The surface that this antibody Fv covers on small, acid-soluble spore protein I is made of helices and their connecting loops. It runs from a stretch rich in lysine and histidine, across hydrophobic side chains, to a region bearing several aspartates. All structures and binding effects described here are computed, and none has been measured.

Target sequence: MPITMDLRQAIVHKVHGKSEADLTDMIIGSVDGPEAALPGLGVILEIAWKHMSPNQQQDFVHLAHEQIDKIKPVPLT

Starting Fv: VH: QVQLVQSGAEVKKPGASVKVSCKAFGYTFTDYAIHWVRQAPGQGLEWVGWIIPYNGHTKYAQKFQGRVTMTRDTSISTAYMELSRLRSDDTAVYYCARSSIWFLPGEIDVWGQGTMVTVSS VL: DIQMTQSPSSVSASVGDRVTIACRASQDIRDDLNWYQQRPGKAPQLLIYAASNLQSGVPSRFSGSGSGTDFTLTINSLQPEDFATYYCQQDFSSPYTFGGGTKLEIK

Co-folded model of the target and the binder:
């Protein structure tokens, strides 16, 4: 039976209390994974982002910007 | 409908390797994780590790680190587990089983039929 | 590693009885506990996930409860087909360890 709850809350319930090693496993399993894994990565990023310093945020955005520009988009159809 | 079908029983000598296959039917193979779990005769269940078929990433129980290799071939929806340097206490039924990838490690909802691996001299 | 301790290791009961099986984790695993049924010669089958959620197709006489470290599987009104071994498993932290099993024998 699927749990009928807010997706953000379902993800928080799954990751709460996990060790850093377990969170790393969850992230690694999600990176380059199926589309269904993206919300989990998003919520983890959102939580971390809110507690980053401005410098940490800037470093993250800088890295993302550099790497995104190297990716050739697939045409939308 | 949804099922995992494993390769047949194997008899091996100590020191050899075994490679068990697990073919997925009735669902999108790359959307779920595959776990491997073994059961020695008359004993309980022991988790060996998981593989994420979409990206090929693995996690092994420390007990098996260095002796187990999990791989997959997405073109034929098949996962593999290879266990090397076999010893008599590796004699067991080896199961593959799937779980949700997004909730790693998720609950295991579908199990293969098991593959008996016997290690004897 | 998280140790999962099941009790009793075996139980003998009559059709119609209520049977309770306990599972204890060596540390807080929240509700990340699953229950499996394994009939002789067969692969395990999922009964309960996240401590208390009944898997689709499982009869309502099965129920699970608990959180943290102490968990219970209950079978109300035992049926002949419930002859099996029952395993708990935590999926909170790797390695995803199983309990030792509880063999249920029907008198």
């Amino acid at each position: 039976m699927p749990i009928t709850m807010d997706l953000r809350q379902a993800i928080v319930h799954k990751v709460h209390g996990k060790s850093e090693a377990d969170l790393t496993d969850m992230i690694i399993g999600s990176v380059d994974g199926p589309e269904a894994a993206l919300p989990g990565l998003g919520v983890i990023l959102e939580i971390a982002w809110k507690h980053m310093s401005p410098n940490q945020q800037q470093d993250f955005v800088h890295l993302a910007h550099e790497q995104i520009d190297k990716i050739k988009p697939v045409p939308l159809t | 409908q949804v099922q995992l079908v494993q390769s047949g029983a194997e008899v091996k000598k100590p020191g050899a390797s075994v490679k068990v296959s697990c073919k997925a039917f009735g669902y999108t193979f790359t959307d779920y994780a595959i776990h491997w779990v073994r059961q020695a005769p008359g004993q309980g269940l022991e988790w060996v590790g998981w593989i994420i078929p979409y990206n090929g990433h693995t996690k092994y129980a420390q007990k098996f680190q260095g002796r187990v290799t999990m791989t997959r071939d997405t073109s034929i929806s098949t996962a593999y587990m290879e266990l090397s340097r076999l010893r008599s206490d590796d004699t067991a039924v080896y199961y593959c089983a799937r779980s949700s990838i997004w909730f790693l490690p998720g609950e295991i909802d579908v199990w293969g039929q098991g593959t008996m691996v016997t290690v004897s001299s | 590693d998280i140790q999962m301790t099941q009790s009793p290791s075996s139980v003998s009961a009559s059709v119609g009885d209520r049977v309770t099986i306990a599972c204890r984790a060596s540390q807080d695993i929240r509700d990340d506990l699953n229950w499996y049924q394994q009939r002789p010669g067969k692969a395990p089958q999922l009964l309960i996930y996240a401590a208390s959620n009944l898997q689709s197709g499982v009869p309502s006489r099965f129920s699970g409860s608990g959180s943290g470290t102490d968990f219970t599987l209950t079978i109300n009104s035992l049926q002949p087909e419930d002859f099996a071994t029952y395993y708990c498993q935590q999926d909170f932290s790797s390695p995803y360890t199983f309990g030792g099993g509880t063999k249920l024998e029907i008198k």

Residues are numbered sequentially along each chain, not by an antibody scheme. Binder residues are marked VH or VL, and unmarked residues belong to the target. Each candidate is made from and compared with the working design, the best design up to that point.

In the starting model, CDR-H2 lies along the target from D25 to P34, with a salt bridge between VH K59 and D25. CDR-H3 reaches I11, K14 and P34, while the light-chain loops meet the segment from H13 to D22.

With VH Y54→H and VL R30→K, the complex of candidate 1 is predicted to be more tightly bound. VH Y54 rests against D32, G33 and P34, whereas the smaller histidine stays against G33 and hydrogen-bonds to the backbone of D32. In CDR-L1, lysine preserves the arginine's packing on H16 and its hydrogen bonds to the H13 and H16 backbone, but no longer holds a positive charge close to K18. Either the new hydrogen bond or the relief of repulsion could account for the gain. Both mutations enter the working design.

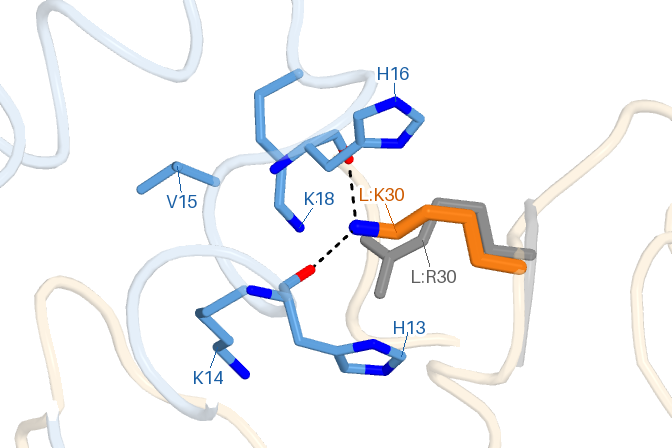
VL R30→K beside H13, H16 and K18, with the old side chain in gray, the new one in orange and target residues in blue. In every panel, a dashed line is a polar contact in that particular model; the description keeps to bonds found in a majority of the models.

Candidate 2, combining VH I52→N, VH L104→H and VL S93→R, is classed by the prediction as strongly affinity-reducing. In the working design, VH I52 grazes G29, VH L104 lies against M26 and VL S93 hydrogen-bonds to D22. The mutant cannot be placed reliably on the target, so its contacts are unknown. Making two hydrophobic side chains polar may be costly, as may crowding the serine's site with arginine. None of the mutations is kept.

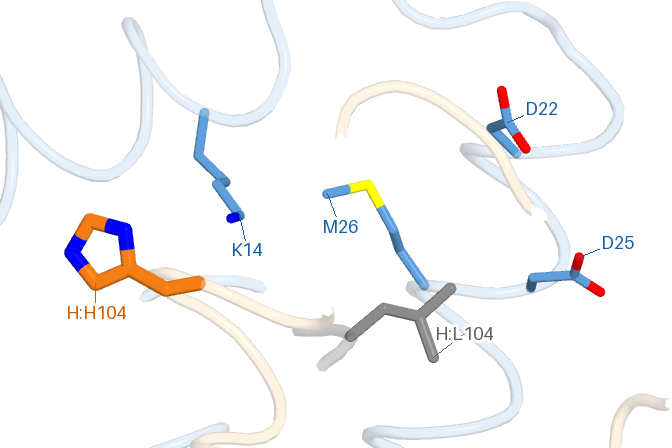
VL-paired heavy-chain mutation VH L104→H, laid onto the earlier design's pose, near K14, D22, D25 and M26.

In candidate 3, VH T30→D has essentially no effect on predicted binding. This CDR-H1 threonine only brushes P34, and the aspartate makes no lasting contact. The position appears too peripheral for the added charge to find a partner, and threonine stays.

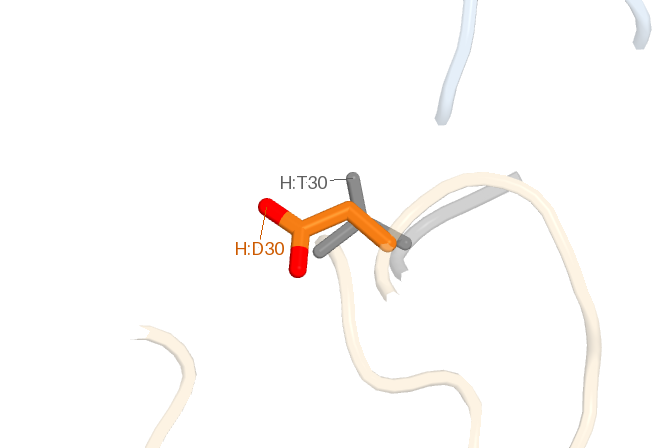
VH T30→D, with no target residue near enough to be drawn.

VL S93→Y leaves candidate 4 a weaker binder in the model. The serine's small hydroxyl group hydrogen-bonds to D22, and no dependable pose emerges with tyrosine. Although tyrosine also has a hydroxyl, it carries it at the end of a bulky ring, probably too far out to serve the same purpose. Serine is retained.

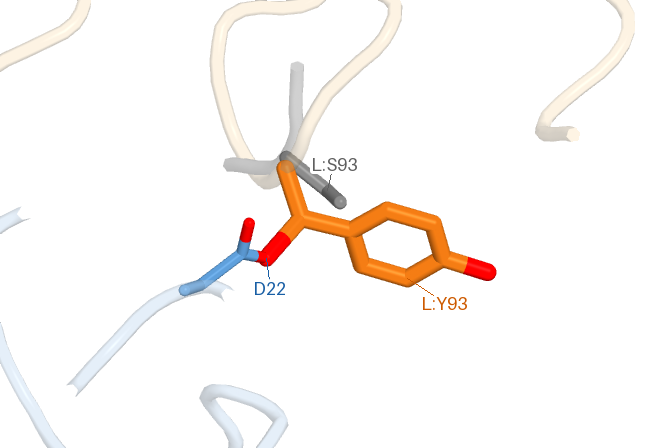
VL S93→Y next to target D22.

With VH H54→Y, VH W102→P and VL F92→Y, the modelled complex of candidate 5 seems far more loosely bound. Beforehand, VH H54 bonds to the D32 backbone, VH W102 covers L7, A10 and I11, and VL F92 lies over G17 and K18. The new arrangement is too uncertain to interpret. The reversion may forfeit the histidine's hydrogen bond and proline may distort CDR-H3, but the effects cannot be separated. The working design is unchanged.

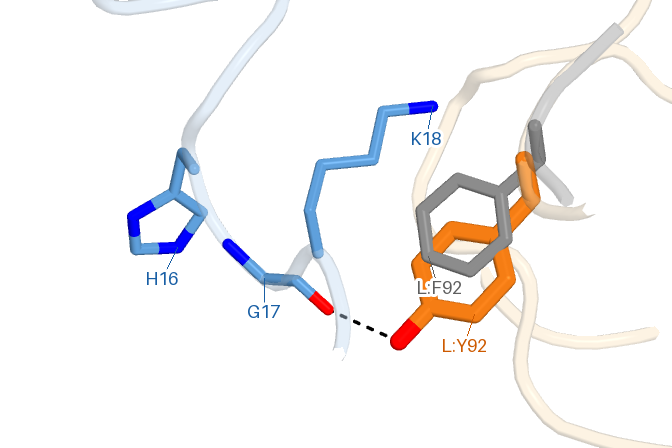
VL F92→Y beside H16, G17 and K18.

The computed classification of candidate 6, VH N55→Y with VH F103→Y, is affinity-reducing. VH N55 hydrogen-bonds to the backbone of V31, and VH F103 sits among I11, V15, M26, G40 and I44. Neither tyrosine can be located with confidence. A hydroxyl would plausibly be unwelcome in the phenylalanine's nonpolar surroundings, and a large ring is unlikely to reproduce the short reach of asparagine. Both mutations are dropped.

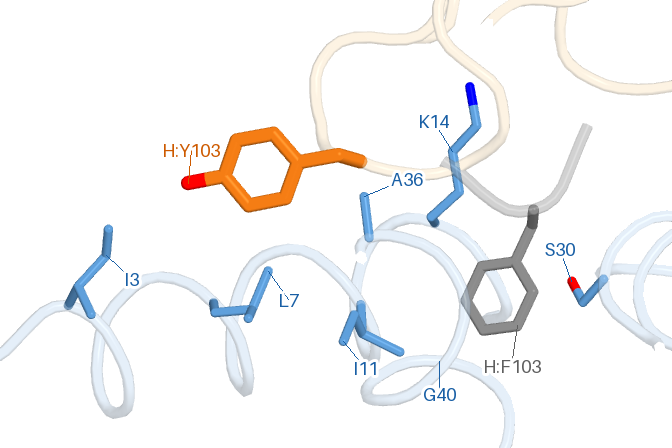
VH F103→Y, superimposed on the earlier design's pose, among target residues including L7, I11, K14 and G40.

In candidate 7, VL F92→D is predicted to weaken binding. This CDR-L3 phenylalanine lays its ring over G17 and K18 while its backbone hydrogen-bonds to K18. Aspartate might seem a natural partner for that lysine, yet the mutant settles into no clear pose. The loop seems to reward a broad packing surface more than a complementary charge at this position, and phenylalanine remains.

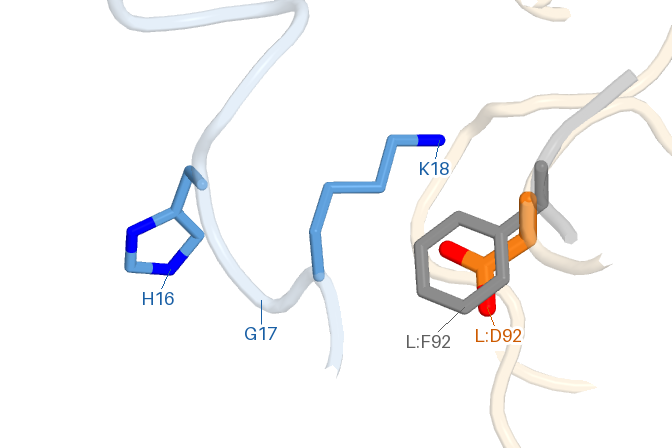
VL F92→D at the target loop of H16, G17 and K18.

VH H57→Y leaves candidate 8 a stronger binder by prediction. Histidine at this CDR-H2 position contacts only I28. The longer tyrosine keeps that contact and also reaches D25, packing against it and forming a hydrogen bond, as suits a ring tipped with a donor. Nearby, VH D31 gains contact with P34, VH I52 closes on G29 and VH H54 bonds to the G29 backbone, which suggests that the heavy chain seats more snugly. The mutation is carried forward.

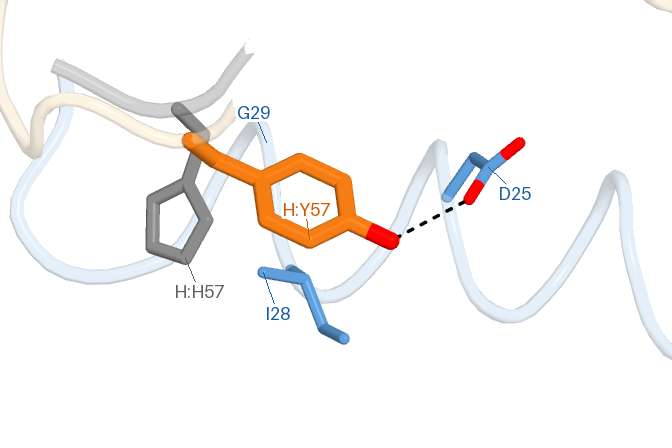
VH H57→Y alongside D25, I28 and G29.

With VH D31→A and VL F92→Y, the complex of candidate 9 is expected to be more loosely bound. Alanine touches P34 just as aspartate does. Tyrosine preserves the backbone hydrogen bond to K18, shifts its packing from G17 to K18 and bonds to the G17 backbone, while VL K30 stops packing against H16. These mixed changes do not clearly explain the loss, and the pair is discarded.

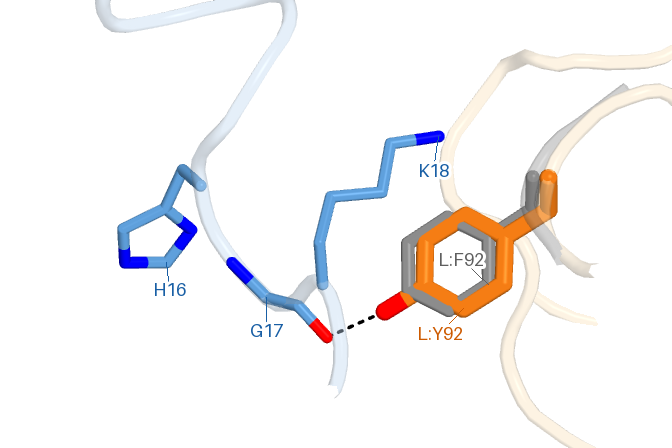
VL F92→Y with target residues H16, G17 and K18.

Candidate 10 carries VH W102→M and VL K30→V, and its predicted class is affinity-reducing. The tryptophan lies against A10, I11 and K14, whereas methionine merely skims L7 and A36. Valine has no side-chain donor to replace the lysine's hydrogen bonds to the H13 and H16 backbone, and it hardly reaches H13. Both sites lose contact without evident compensation, so either may contribute. Neither mutation is adopted.

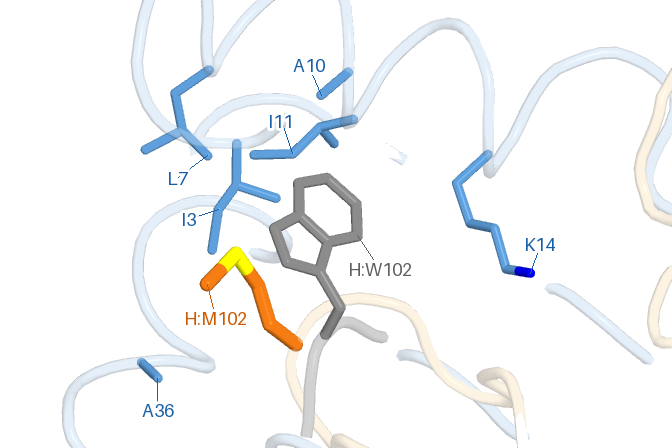
VH W102→M near L7, A10, I11, K14 and A36.

VH N55→D weakens the computed binding of candidate 11. In the working design, asparagine hydrogen-bonds to the backbone of I28 and V31, but aspartate makes only glancing contact with I28. The side chains are nearly the same shape, so the likely cause is chemical: an amide can donate to backbone carbonyls and a carboxylate cannot. A negative charge may also sit poorly on this acidic part of the target. Asparagine is kept.

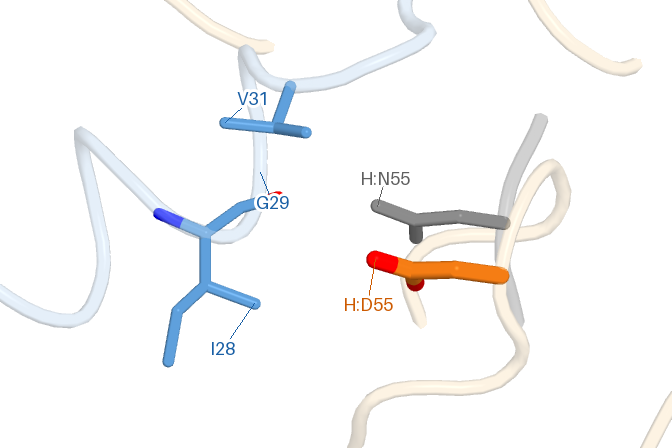
VH N55→D facing I28, G29 and V31.

VH W102→Y and VH F103→Q are predicted to leave candidate 12 a weaker binder. Tyrosine rests on L7 and A36 instead of the tryptophan's A10, I11 and K14. Glutamine gives up the phenylalanine's packing on I11, K14, M26 and G40, retaining only a faint touch on K14. VH P105 gains a backbone hydrogen bond to K14, and VL K30 loses its packing on H16. Lost hydrophobic burial at VH 103 is a plausible cause, though it is not isolated. The working design stands.

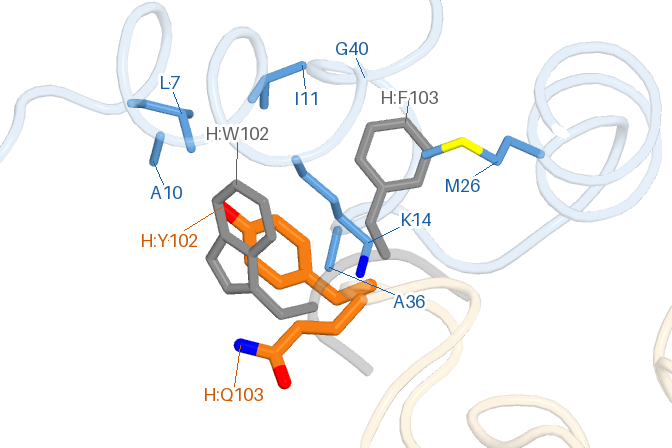
VH W102→Y and VH F103→Q amid L7, I11, K14, M26, A36 and G40.

With VH K59→Y, VH L104→N and VL F92→A, candidate 13 seems much more loosely bound in the prediction. The original residues supply a salt bridge to D25, packing on G29 and packing on G17, respectively. No trustworthy structure is obtained for the mutant, but tyrosine cannot form the salt bridge and the other replacements offer less nonpolar surface. Losses at separate parts of the interface may add up. The set is rejected.

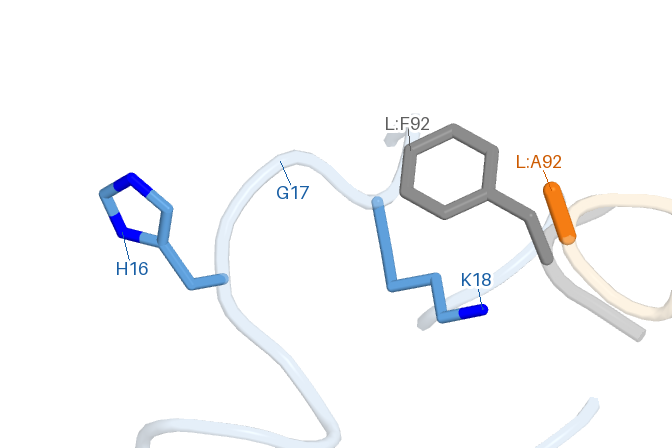
VL F92→A opposite H16, G17 and K18.

Candidate 14, with VH Y57→H, VH I101→P and VH W102→G, is computed to be affinity-reducing. Histidine contacts I28 and G29 but loses D25, proline gives up the isoleucine's contact with P34, and glycine only brushes A36 and A37. VH N55 and the backbone of VH F103 find new contacts, while those that accompanied tyrosine in candidate 8 disappear. Undoing that earlier gain probably explains part of the decline, and the share of the CDR-H3 mutations is unresolved. Nothing is carried forward from this candidate.

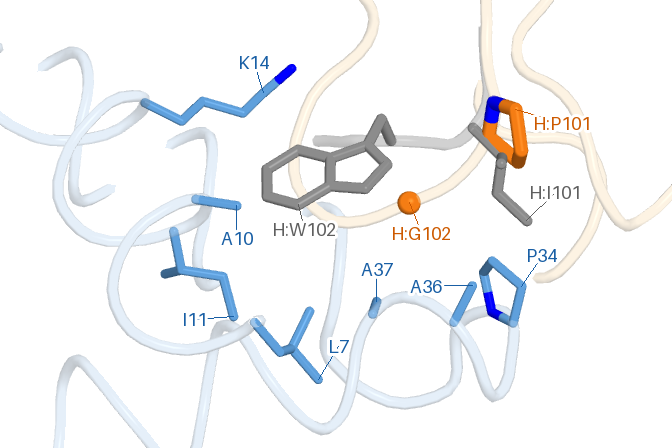
VH W102→G and VH I101→P near I11, K14, P34, A36 and A37.

In candidate 15, VH W102→G, VH P105→D and VL D32→E together improve predicted binding. Glycine surrenders the tryptophan's packing and only grazes M26 and S30. However, VH D105 forms a salt bridge with K14, which proline scarcely touches, and the longer VL E32 bridges to K14 as well as the original partner, K18. VH F103 gains packing on I27 and S30, and VL K30 trades its packing on H16 for a hydrogen bond to the K14 backbone.

Pairing the target's lysines with acidic side chains plausibly drives the gain, and glycine may let CDR-H3 rearrange, although no single mutation can be credited. The tryptophan is evidently dispensable in this setting, even though every earlier combination that replaces it fares worse. All three mutations join the working design.

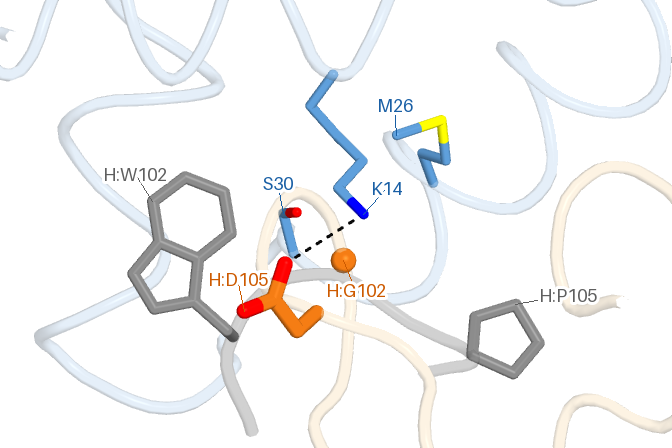
VH W102→G and VH P105→D near K14, M26 and S30, with the old binder laid onto the new pose.

VL K30→Q leaves candidate 16 about as good a binder in the model. Lysine hydrogen-bonds to the backbone of H13, K14 and H16, and glutamine keeps only the link to H16. A neutral donor may suffice here, perhaps because exposed hydrogen bonds gain little over those made with water. The working design keeps lysine.

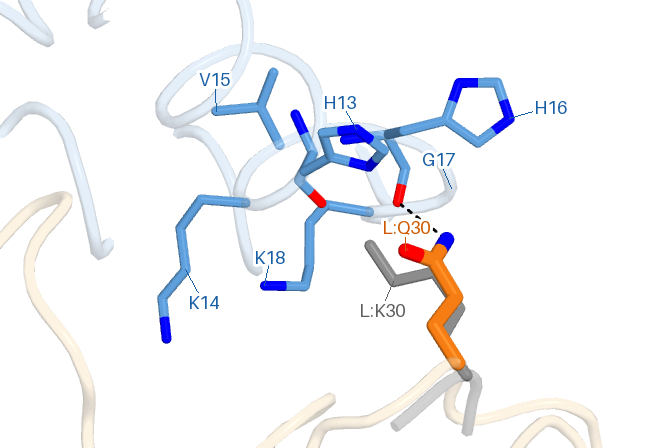
VL K30→Q along the target segment from H13 to K18.

With VL F92→W, the modelled complex of candidate 17 seems about as tightly bound as before. Tryptophan reproduces both the packing on G17 and K18 and the backbone hydrogen bond to K18. Elsewhere, VH F103 gains contact with I11, while VL K30 loses its bonds to H13 and K14. The larger ring appears to do the same job without net benefit, so phenylalanine stays.

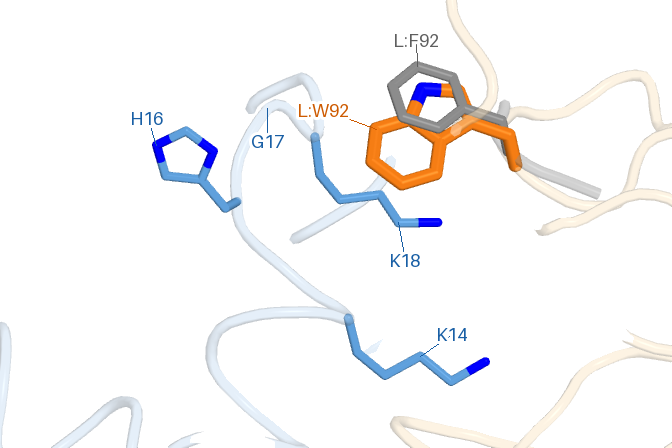
VL F92→W near K14, H16, G17 and K18.

For candidate 18, VH A33→Y, the predicted classification is affinity-enhancing. Alanine at this CDR-H1 position has no stable contact, and tyrosine only just reaches D25 and M26. The larger changes occur elsewhere: VH I52 gains packing on I28, the VH L104 backbone bonds to K14, and VL E32 packs against K14. Meanwhile, VH Y57 loses its packing on D25, and VH F103 leaves I27 and S30. The tyrosine's own contacts explain little, so it may act by repositioning neighbouring loops. The mutation is kept.

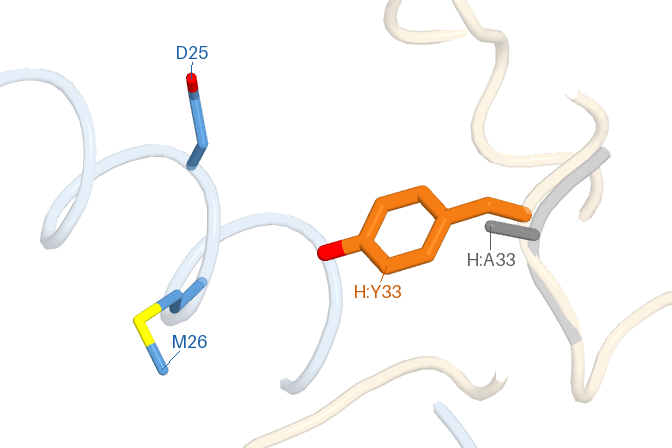
VH A33→Y with target residues D25 and M26.

Candidate 18 is the best design overall and is predicted to bind far better than the starting Fv, although its modelled interface carries only moderate confidence. It contains VH A33→Y, VH Y54→H, VH H57→Y, VH W102→G, VH P105→D, VL R30→K and VL D32→E.

Final Fv: VH: QVQLVQSGAEVKKPGASVKVSCKAFGYTFTDYYIHWVRQAPGQGLEWVGWIIPHNGYTKYAQKFQGRVTMTRDTSISTAYMELSRLRSDDTAVYYCARSSIGFLDGEIDVWGQGTMVTVSS VL: DIQMTQSPSSVSASVGDRVTIACRASQDIKDELNWYQQRPGKAPQLLIYAASNLQSGVPSRFSGSGSGTDFTLTINSLQPEDFATYYCQQDFSSPYTFGGGTKLEIK

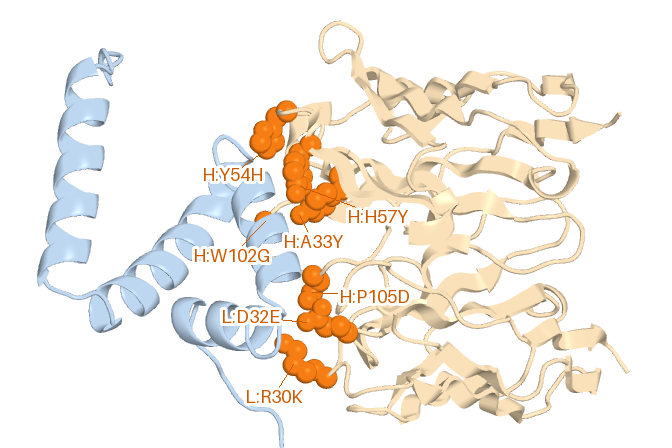
The whole final complex, with the target in pale blue, the binder in pale orange and side chains that differ from the start as orange spheres.

Against this target, the predictions favor a hydrophobic centre flanked by complementary charges. At the centre, VH F103 lies among I11, V15, M26, G40, L41 and I44, with VH I52 and VH I101 covering I28, G29 and P34 nearby. On the basic side, they favor an acid long enough to reach both K14 and K18, as VL E32 does. It arrives together with VH G102 and VH D105, although the latter's salt bridge is not evident in the final model. The adjoining loop suits phenylalanine or tryptophan at VL 92 and a long hydrogen-bond donor, lysine or glutamine, at VL 30.

On the acidic side, the favored residues are VH K59 opposite D25, a small serine at VL 93 beside D22, and VH H54 and VH N55 bonding to the target's backbone. Tyrosine improves predicted binding at both VH 57 and VH 33. The clearest things to avoid are aspartate at VH 55 or VL 92 and tyrosine at VL 93, each unfavorable as a single mutation. More polar replacements at VH 103 or VH 104, proline at VH 101 or VH 102, and loss of VH K59 also look unfavorable, but that evidence comes only from combined mutations.